# Antibody Fv edits against EutQ

Target, ethanolamine utilization protein EutQ: METILTGTLTKAGSIHKVVGGYVGLPPMNEPGTVAAIGDSLHNPEGSVMSAGFFELKASEPLVYTYTYDEMKVVIKGEFILTDQATGEVTHAKERDVLFFPKGTTVKFETPEYGLGFFTGERSFAP

Starting Fv, numbered sequentially along each chain: VH: QVQLVQSGAEVKKPGASVKVSCKAFGYKFTGGVVHWVRQAPGQGLEWVGWINPRLNITRYAQKFQGRVTMTRDTSISTAYMELSRLRSDDTAVYYCARISSEDDLGFGSWGQGTMVTVSS VL: DIQMTQSPSSVSASVGDRVTIACQASQYLDADVNWYQQRPGKAPQLLIYAANQLHSGVPSRFSGSGSGTDFTLTINSLQPEDFATYYCQQDLVRPRTFGGGTKLEIK

Backbone model:
Amino acid sequence: METILTGTLTKAGSIHKVVGGYVGLPPMNEPGTVAAIGDSLHNPEGSVMSAGFFELKASEPLVYTYTYDEMKVVIKGEFILTDQATGEVTHAKERDVLFFPKGTTVKFETPEYGLGFFTGERSFAP
Amino acid sequence: QVQLVQSGAEVKKPGASVKVSCKAFGYKFTGGVVHWVRQAPGQGLEWVGWINPRLNITRYAQKFQGRVTMTRDTSISTAYMELSRLRSDDTAVYYCARISSEDDLGFGSWGQGTMVTVSS
Amino acid sequence: DIQMTQSPSSVSASVGDRVTIACQASQYLDADVNWYQQRPGKAPQLLIYAANQLHSGVPSRFSGSGSGTDFTLTINSLQPEDFATYYCQQDLVRPRTFGGGTKLEIK
Repeated sequence: METILTGTLTKAGSIHKVVGGYVGLPPMNEPGTVAAIGDSLHNPEGSVMSAGFFELKASEPLVYTYTYDEMKVVIKGEFILTDQATGEVTHAKERDVLFFPKGTTVKFETPEYGLGFFTGERSFAP
Repeated sequence: QVQLVQSGAEVKKPGASVKVSCKAFGYKFTGGVVHWVRQAPGQGLEWVGWINPRLNITRYAQKFQGRVTMTRDTSISTAYMELSRLRSDDTAVYYCARISSEDDLGFGSWGQGTMVTVSS
Repeated sequence: DIQMTQSPSSVSASVGDRVTIACQASQYLDADVNWYQQRPGKAPQLLIYAANQLHSGVPSRFSGSGSGTDFTLTINSLQPEDFATYYCQQDLVRPRTFGGGTKLEIK
């Protein structure tokens, strides 16, 4: 059994699968914020692409500035997202897909719980 | 240590309302969500709803929409659940609960329960 | 809403026995199941979250397993304090829903 930062990696020919990639995510250690993030998979060659899970519990907001492009889908719960430059608020619920352009500063909140799967143009960071 | 302390038992007639309180100790009240769960005598657990005390956002189970109101007073770290137009089948113990510390997704802390009896 | 079906509804066992309680979901859940213990007259207490993670302070004789639709709670070497009602709860799809409970009685 192969284990990465979160979950268990298995391979079937060329296909790689991580089971439980959202379980036991490492905390982001932001004061007052209960947030966790972990990368599951990346492409080893070519364009830089990393994928993983982001979890947020009801707590103080997380403010994050993107230095890369990222797509996210909400897989559980919901997020309240504020573009810090414009003040615009986006409510994201299960199965909503989001794009965070490079250079965007976002305030992440959840009324109760939020879990997202993401893929971003950045190096793998287990 | 986290503690949730609820108001005392209530006896009500059908058609009345009841308001149950849940006072929080040992954690930042605005740092989490307060859930409400009920249990009819001899029956299982039924989720009623939650309130986020910081954002003042609520969500209710569909069955209770229009009859339940959840509020809070952050100055005294207290959440409230009010259920209106009471029926005999609302007789239950009402619990407040919260998701425990980081890495838990379950209800790790519970109030002692408030018995609400609805009888004519 | 996702329905959670527990079996058996009650079970009799002796101190020292191994007991297994089952919970079946009406939809696939992956690992989003919690387990609670409720002693008579008391509030429920969390035992297991995320199908197989022990809540802080829970004795190691408790374990959880399963994924998808079929989940189990196992108690190894049953102790006198373990005679209670046990509930599963799904935590994937809102609203969260509980199983009907399994009462564990002393034989």

All structures and outcomes here were computed, and none was measured in the lab.

## The CDR-H3 and CDR-L3 loops

The first variant combined VH D104L and VL R94T. The aspartate's backbone had hydrogen-bonded to target K57, while the arginine had formed a salt bridge with target E112, close to the like charge of K76. Applied to the starting design, the first incumbent, the pair strongly disfavored predicted binding. No reliable pose emerged, so neither edit could be singled out.

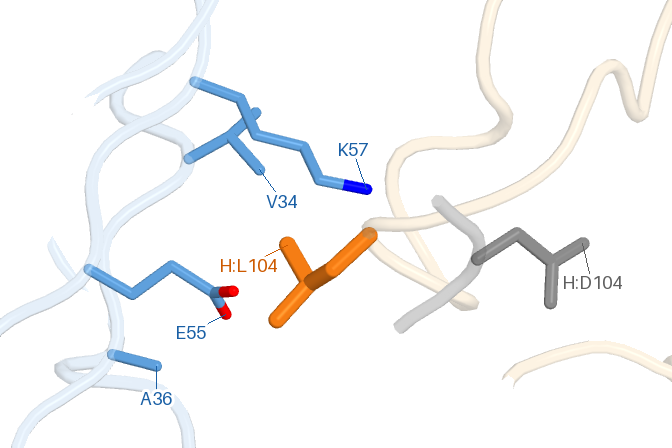
VH D104L near target V34, A36, E55 and K57, with the old side chain gray, the new one orange and target residues blue. These views use one predicted model apiece and draw its polar contacts as dashes; the discussion ignores those that don't recur across predictions.

Next came VH I99K, where isoleucine had grazed target E112, and VL R94F, replacing the arginine paired with that glutamate. Taken together, they appeared to disfavor modelled binding heavily. The pose was uncertain, but a lysine at the base of CDR-H3 may have been hard to accommodate.

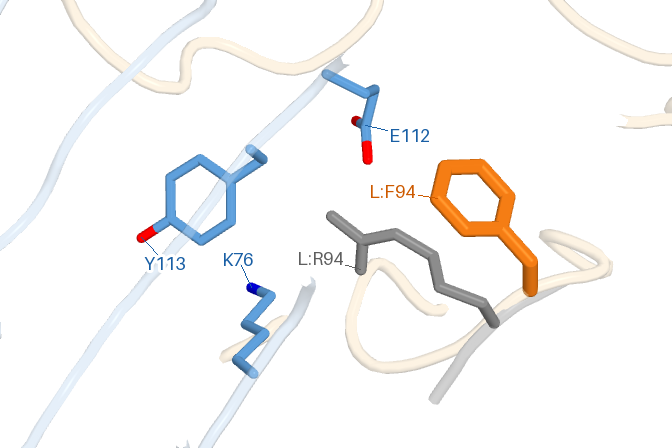
VL R94F, laid onto the incumbent's pose, with target K76, E112 and Y113.

VH D103V changed a residue that had brushed target L25 and K57, and VL R94E reversed the charge facing target E112. If tested, this variant would be expected to come out about level with the incumbent. The valine only grazed K57. The glutamate sat near the like charge of E112, which gained a hydrogen bond from VH H35. The arginine's salt bridge seemed dispensable, perhaps because repulsion from target K76 had offset it.

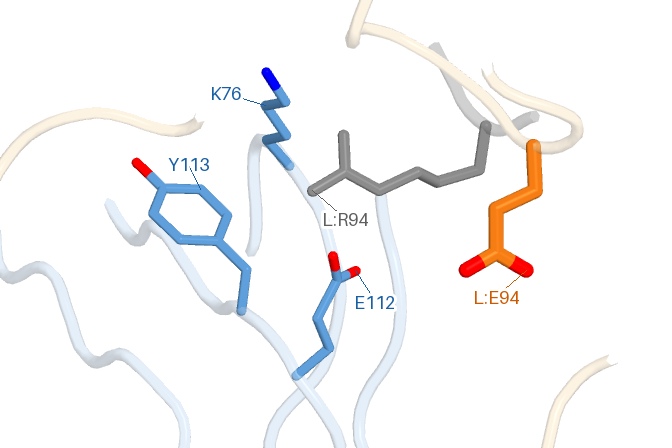
VL R94E with target K76, E112 and Y113.

## CDR-H2 and the light-chain loops

VH R59T and VL D32K replaced the salt-bridge partners of target E78 and K76, respectively. Against EutQ, they made for a far worse predicted binder than the incumbent. The Fv could not be placed with confidence. Removing two charge pairs and setting lysine against lysine was a plausible cause.

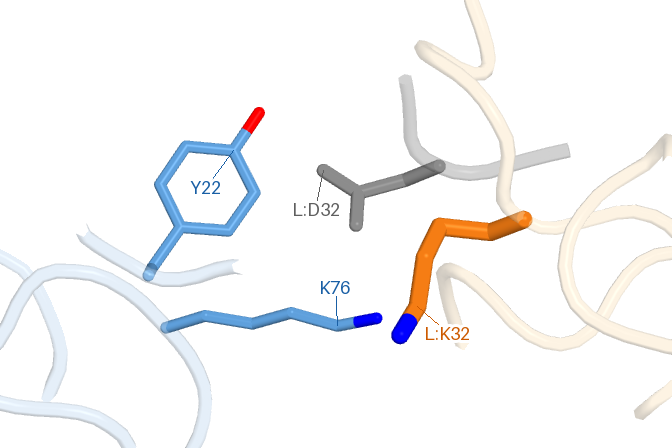
VL D32K with target Y22 and K76.

VH L55Y enlarged a residue lying loosely against target I80, E109, T110 and P111, while VL R96H replaced another arginine salt-bridged to target E112. Applied to the incumbent, the edits sharply disfavored computed binding. There was no dependable pose to inspect. Histidine, shorter and mostly uncharged, probably could not keep the bridge, though the tyrosine's bulk may also have mattered.

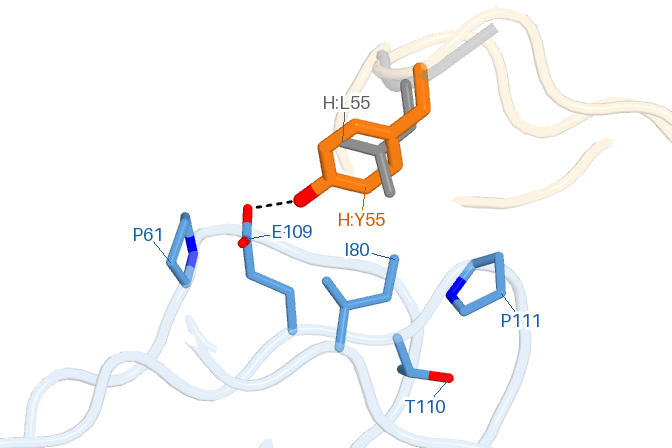
VH L55Y with target P61, I80, E109, T110 and P111.

VL R94E, at the arginine bridging to target E112, returned alongside VH E102N, where glutamate had skimmed target K57. This combination appeared roughly neutral for predicted binding. The asparagine still skimmed K57, and VL E94 again faced E112. VH D104 came near the like charge of target E55, and VH N52 stopped packing against target P111. Once more, the arginine looked replaceable.

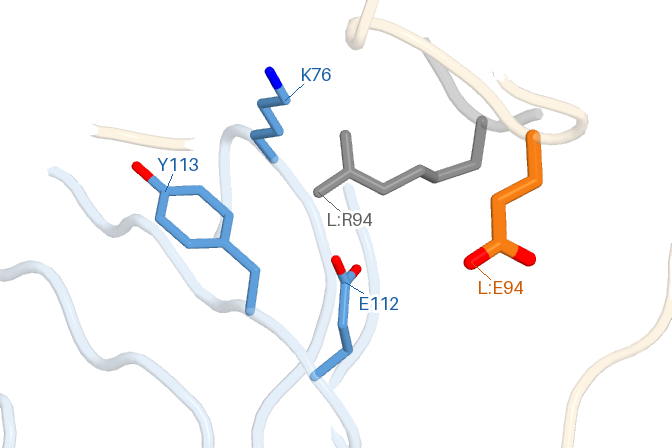
VL R94E beside target K76, E112 and Y113.

VL A31L, at a faint contact with target Y22, was paired with VL R94Y, at the arginine between target K76 and E112. If tested, the variant would be expected to finish ahead of the incumbent, and both edits were carried forward. The leucine only brushed target Y22 and V23, whereas the tyrosine lay against E112 and hydrogen-bonded to it. VH H35 and VH W50 also gained hydrogen bonds to E112. Meanwhile, VH N52 and VH I57 lost their packing against target P111, and VH D104 neared target E55. A neutral donor may have suited E112 without repelling K76, although the tyrosine was never tried alone.

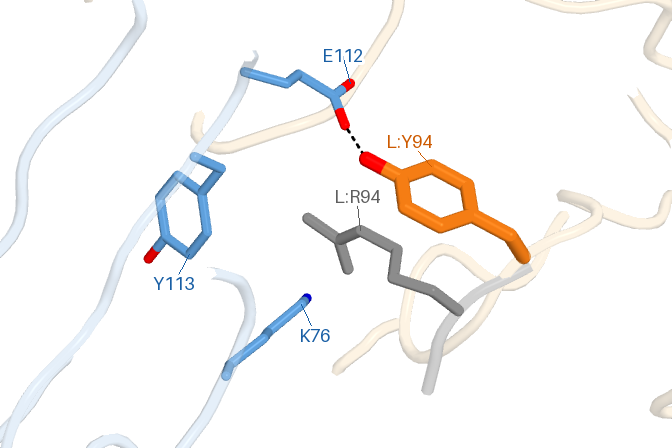
VL R94Y with target K76, E112 and Y113.

## CDR-H1, CDR-H3 and the light-chain contacts

VH V33K replaced a valine resting against target E112, and VH E102D shortened a side chain at the edge of target K57. The result was a much worse predicted binder than the incumbent, with no trustworthy pose. Despite its complementary charge, lysine may have been too long for the crowded space around E112.

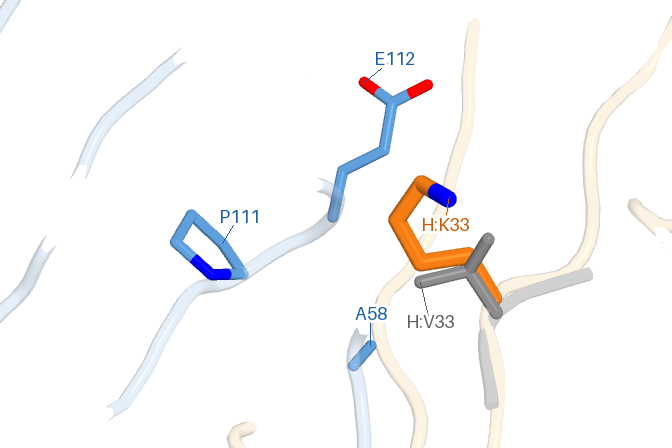
VH V33K with target A58, P111 and E112.

VH L105V trimmed the leucine packed against target Y113, while VL D32Y replaced an aspartate paired with target K76. Applied to the incumbent, these edits strongly disfavored modelled binding. The new contacts could not be established. Both variants that removed VL D32 fared badly, suggesting that its charge mattered, but each carried a second edit.

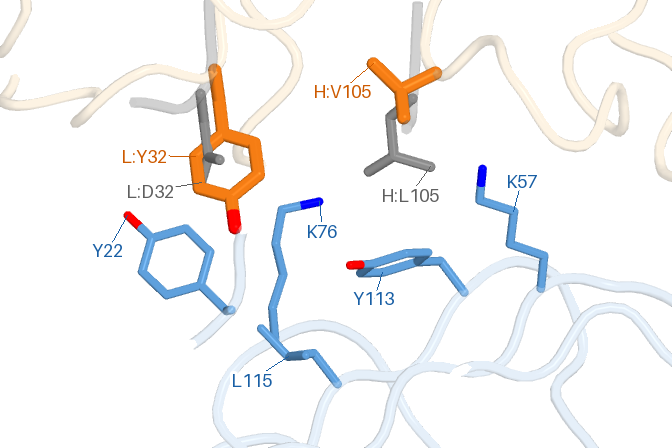
VL D32Y and VH L105V with target Y22, K57, K76, Y113 and L115.

VH G31D and VH D103N altered marginal contacts, the first with target A58 and S59 and the second with target K57. Taken together, they appeared about binding-neutral in the prediction and were not kept. The aspartate packed against S59 and hydrogen-bonded to the backbone of target E60, close to that residue's negative charge. The asparagine lay against target G24 and L25, bonding to the latter's backbone, and VH G32 gained a backbone hydrogen bond with A58. VH R54 settled against S59 and E60 but lost its packing with target P61 and its salt bridge to target E109. Gains and losses may have cancelled.

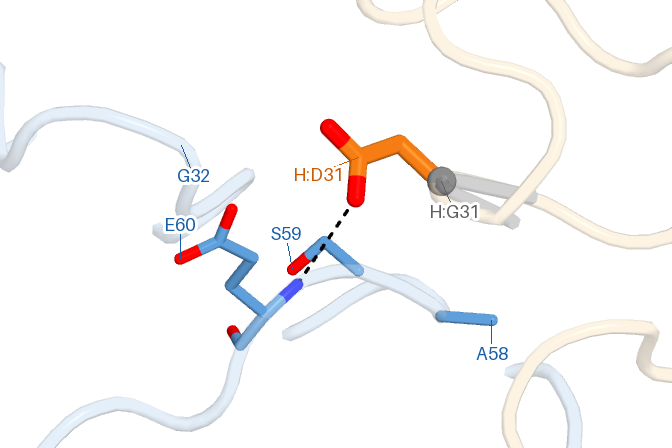
VH G31D with the target's G32, A58, S59 and E60.

VH I99A shrank a residue that had grazed target K57 and E112. With it came VH S101N, where serine had packed against target V34 and bonded through its backbone to K57. In a test, this pair would be expected to come out ahead, and the variant became the incumbent. The alanine made no persistent contact, and the asparagine kept the V34 packing, though the K57 bond was not seen in this model. The contacts did not explain the gain.

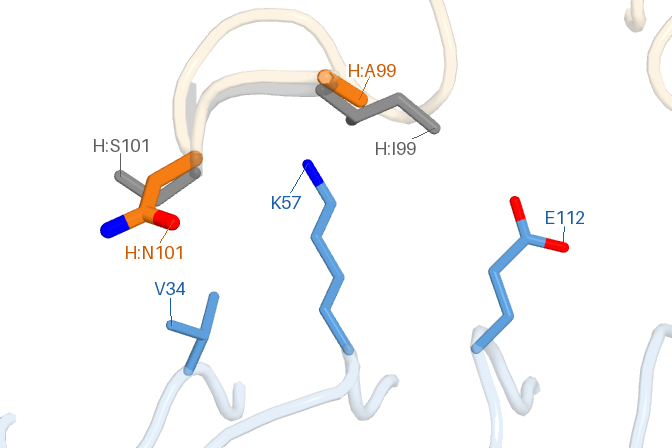
VH S101N and VH I99A with target V34, K57 and E112.

VH G31V and VL L92F changed residues in faint contact with the target, the glycine at A58 and S59 and the leucine at K76 and E94. They made for a better predicted binder than the incumbent, and both were kept. Their contacts stayed faint, with the valine also reaching target V34. VH G32 gained a backbone hydrogen bond with A58, and VH R54 packed against target E60 while keeping its salt bridge. Better seating of neighbouring residues may have helped, but neither edit was isolated.

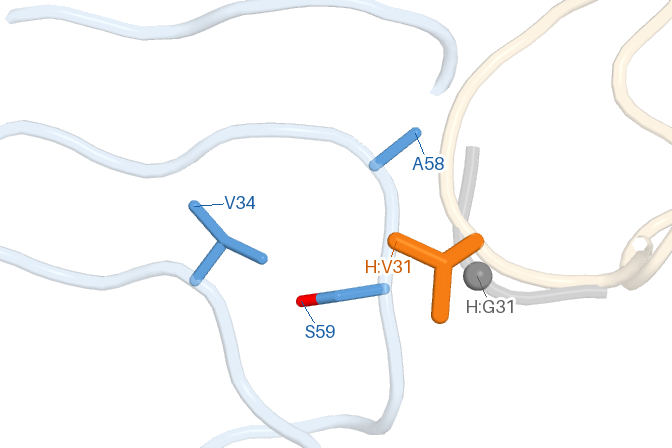
VH G31V with target V34, A58 and S59.

VH G32D replaced the glycine bonded to target A58, and VH L105Q replaced the leucine lying against target E112 and Y113. Applied to the incumbent, the pair greatly disfavored computed binding. The aspartate held no lasting contact, and the glutamine merely brushed target K57. Hydrogen bonds from VH H35 to E112 and from VH N101 to K57, both present in the incumbent, disappeared, as did VH R54 packing against target E60. New packing by VH N52 and VH I57 against target P111, and by VL Y94 against E112, apparently could not compensate. The site probably preferred a close backbone approach, a hydrophobic cover for Y113, or both.

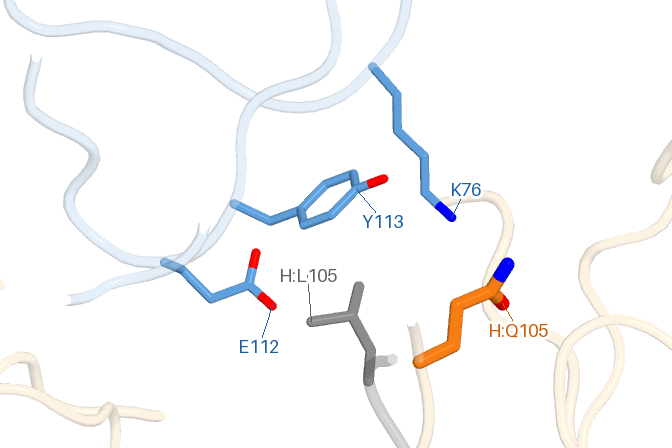
VH L105Q with target K76, E112 and Y113.

VH G32K changed the same glycine at target A58, while VL D91G removed an aspartate that had held target K76 by a salt bridge and a backbone hydrogen bond. Together they appeared to disfavor predicted binding severely, and no convincing pose was found. Crowding in CDR-H1 or the lost charge pair could each have been responsible.

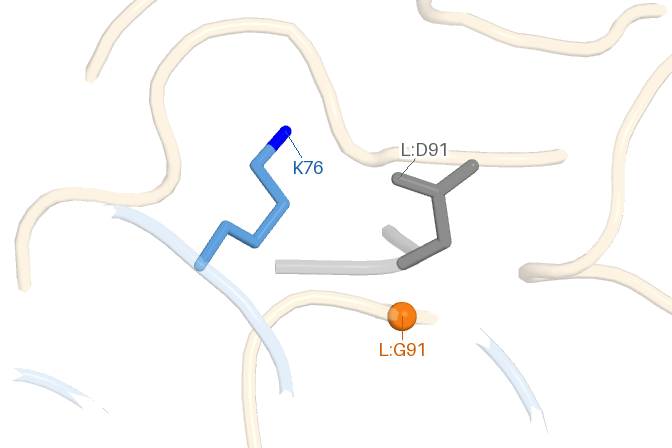
VL D91G with target K76.

## The whole interface

The best design carried VH G31V, I99A and S101N with VL A31L, L92F and R94Y. It was predicted to bind far better than the start, with moderate confidence in its modelled interface.

Final Fv: VH: QVQLVQSGAEVKKPGASVKVSCKAFGYKFTVGVVHWVRQAPGQGLEWVGWINPRLNITRYAQKFQGRVTMTRDTSISTAYMELSRLRSDDTAVYYCARASNEDDLGFGSWGQGTMVTVSS VL: DIQMTQSPSSVSASVGDRVTIACQASQYLDLDVNWYQQRPGKAPQLLIYAANQLHSGVPSRFSGSGSGTDFTLTINSLQPEDFATYYCQQDFVYPRTFGGGTKLEIK

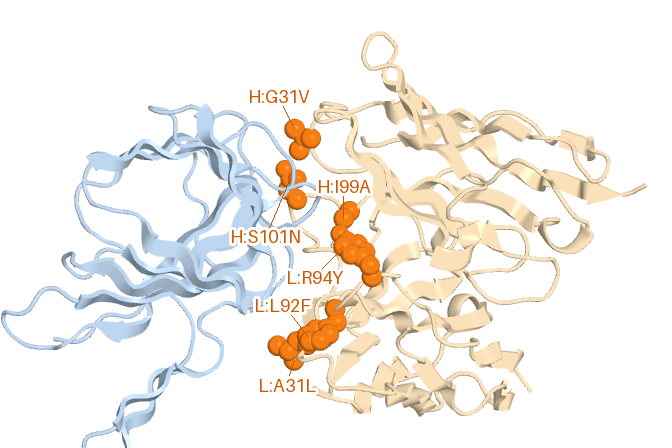
The final complex, with the target pale blue, the binder pale orange and side chains that differ from the start as orange spheres.

The predictions favored surrounding target E112 with hydrogen-bond donors (VH H35, VH W50 and VL Y94), one arginine (VL R96) and a compact hydrophobic side chain (VH V33). They favored keeping the acids VL D32 and VL D91 at target K76, glycine at VH 32 beside target A58, and leucine at VH 105 against target Y113. Basic VH K28, R54 and R59 paired with target E60, E109 and E78, respectively, while the CDR-H3 backbone held target K57. Hydrophobic residues at VH 31, VL 31 and VL 92, and alanine at VH 99 with asparagine at VH 101, accompanied the gains.

Because the edits came in pairs, each preference remained an inference. On that evidence, the predictions favored avoiding charged side chains at VH 32, 33 and 99, leucine at VH 104, a shorter or polar residue at VH 105, and the loss of VL R96 or of either acid facing target K76.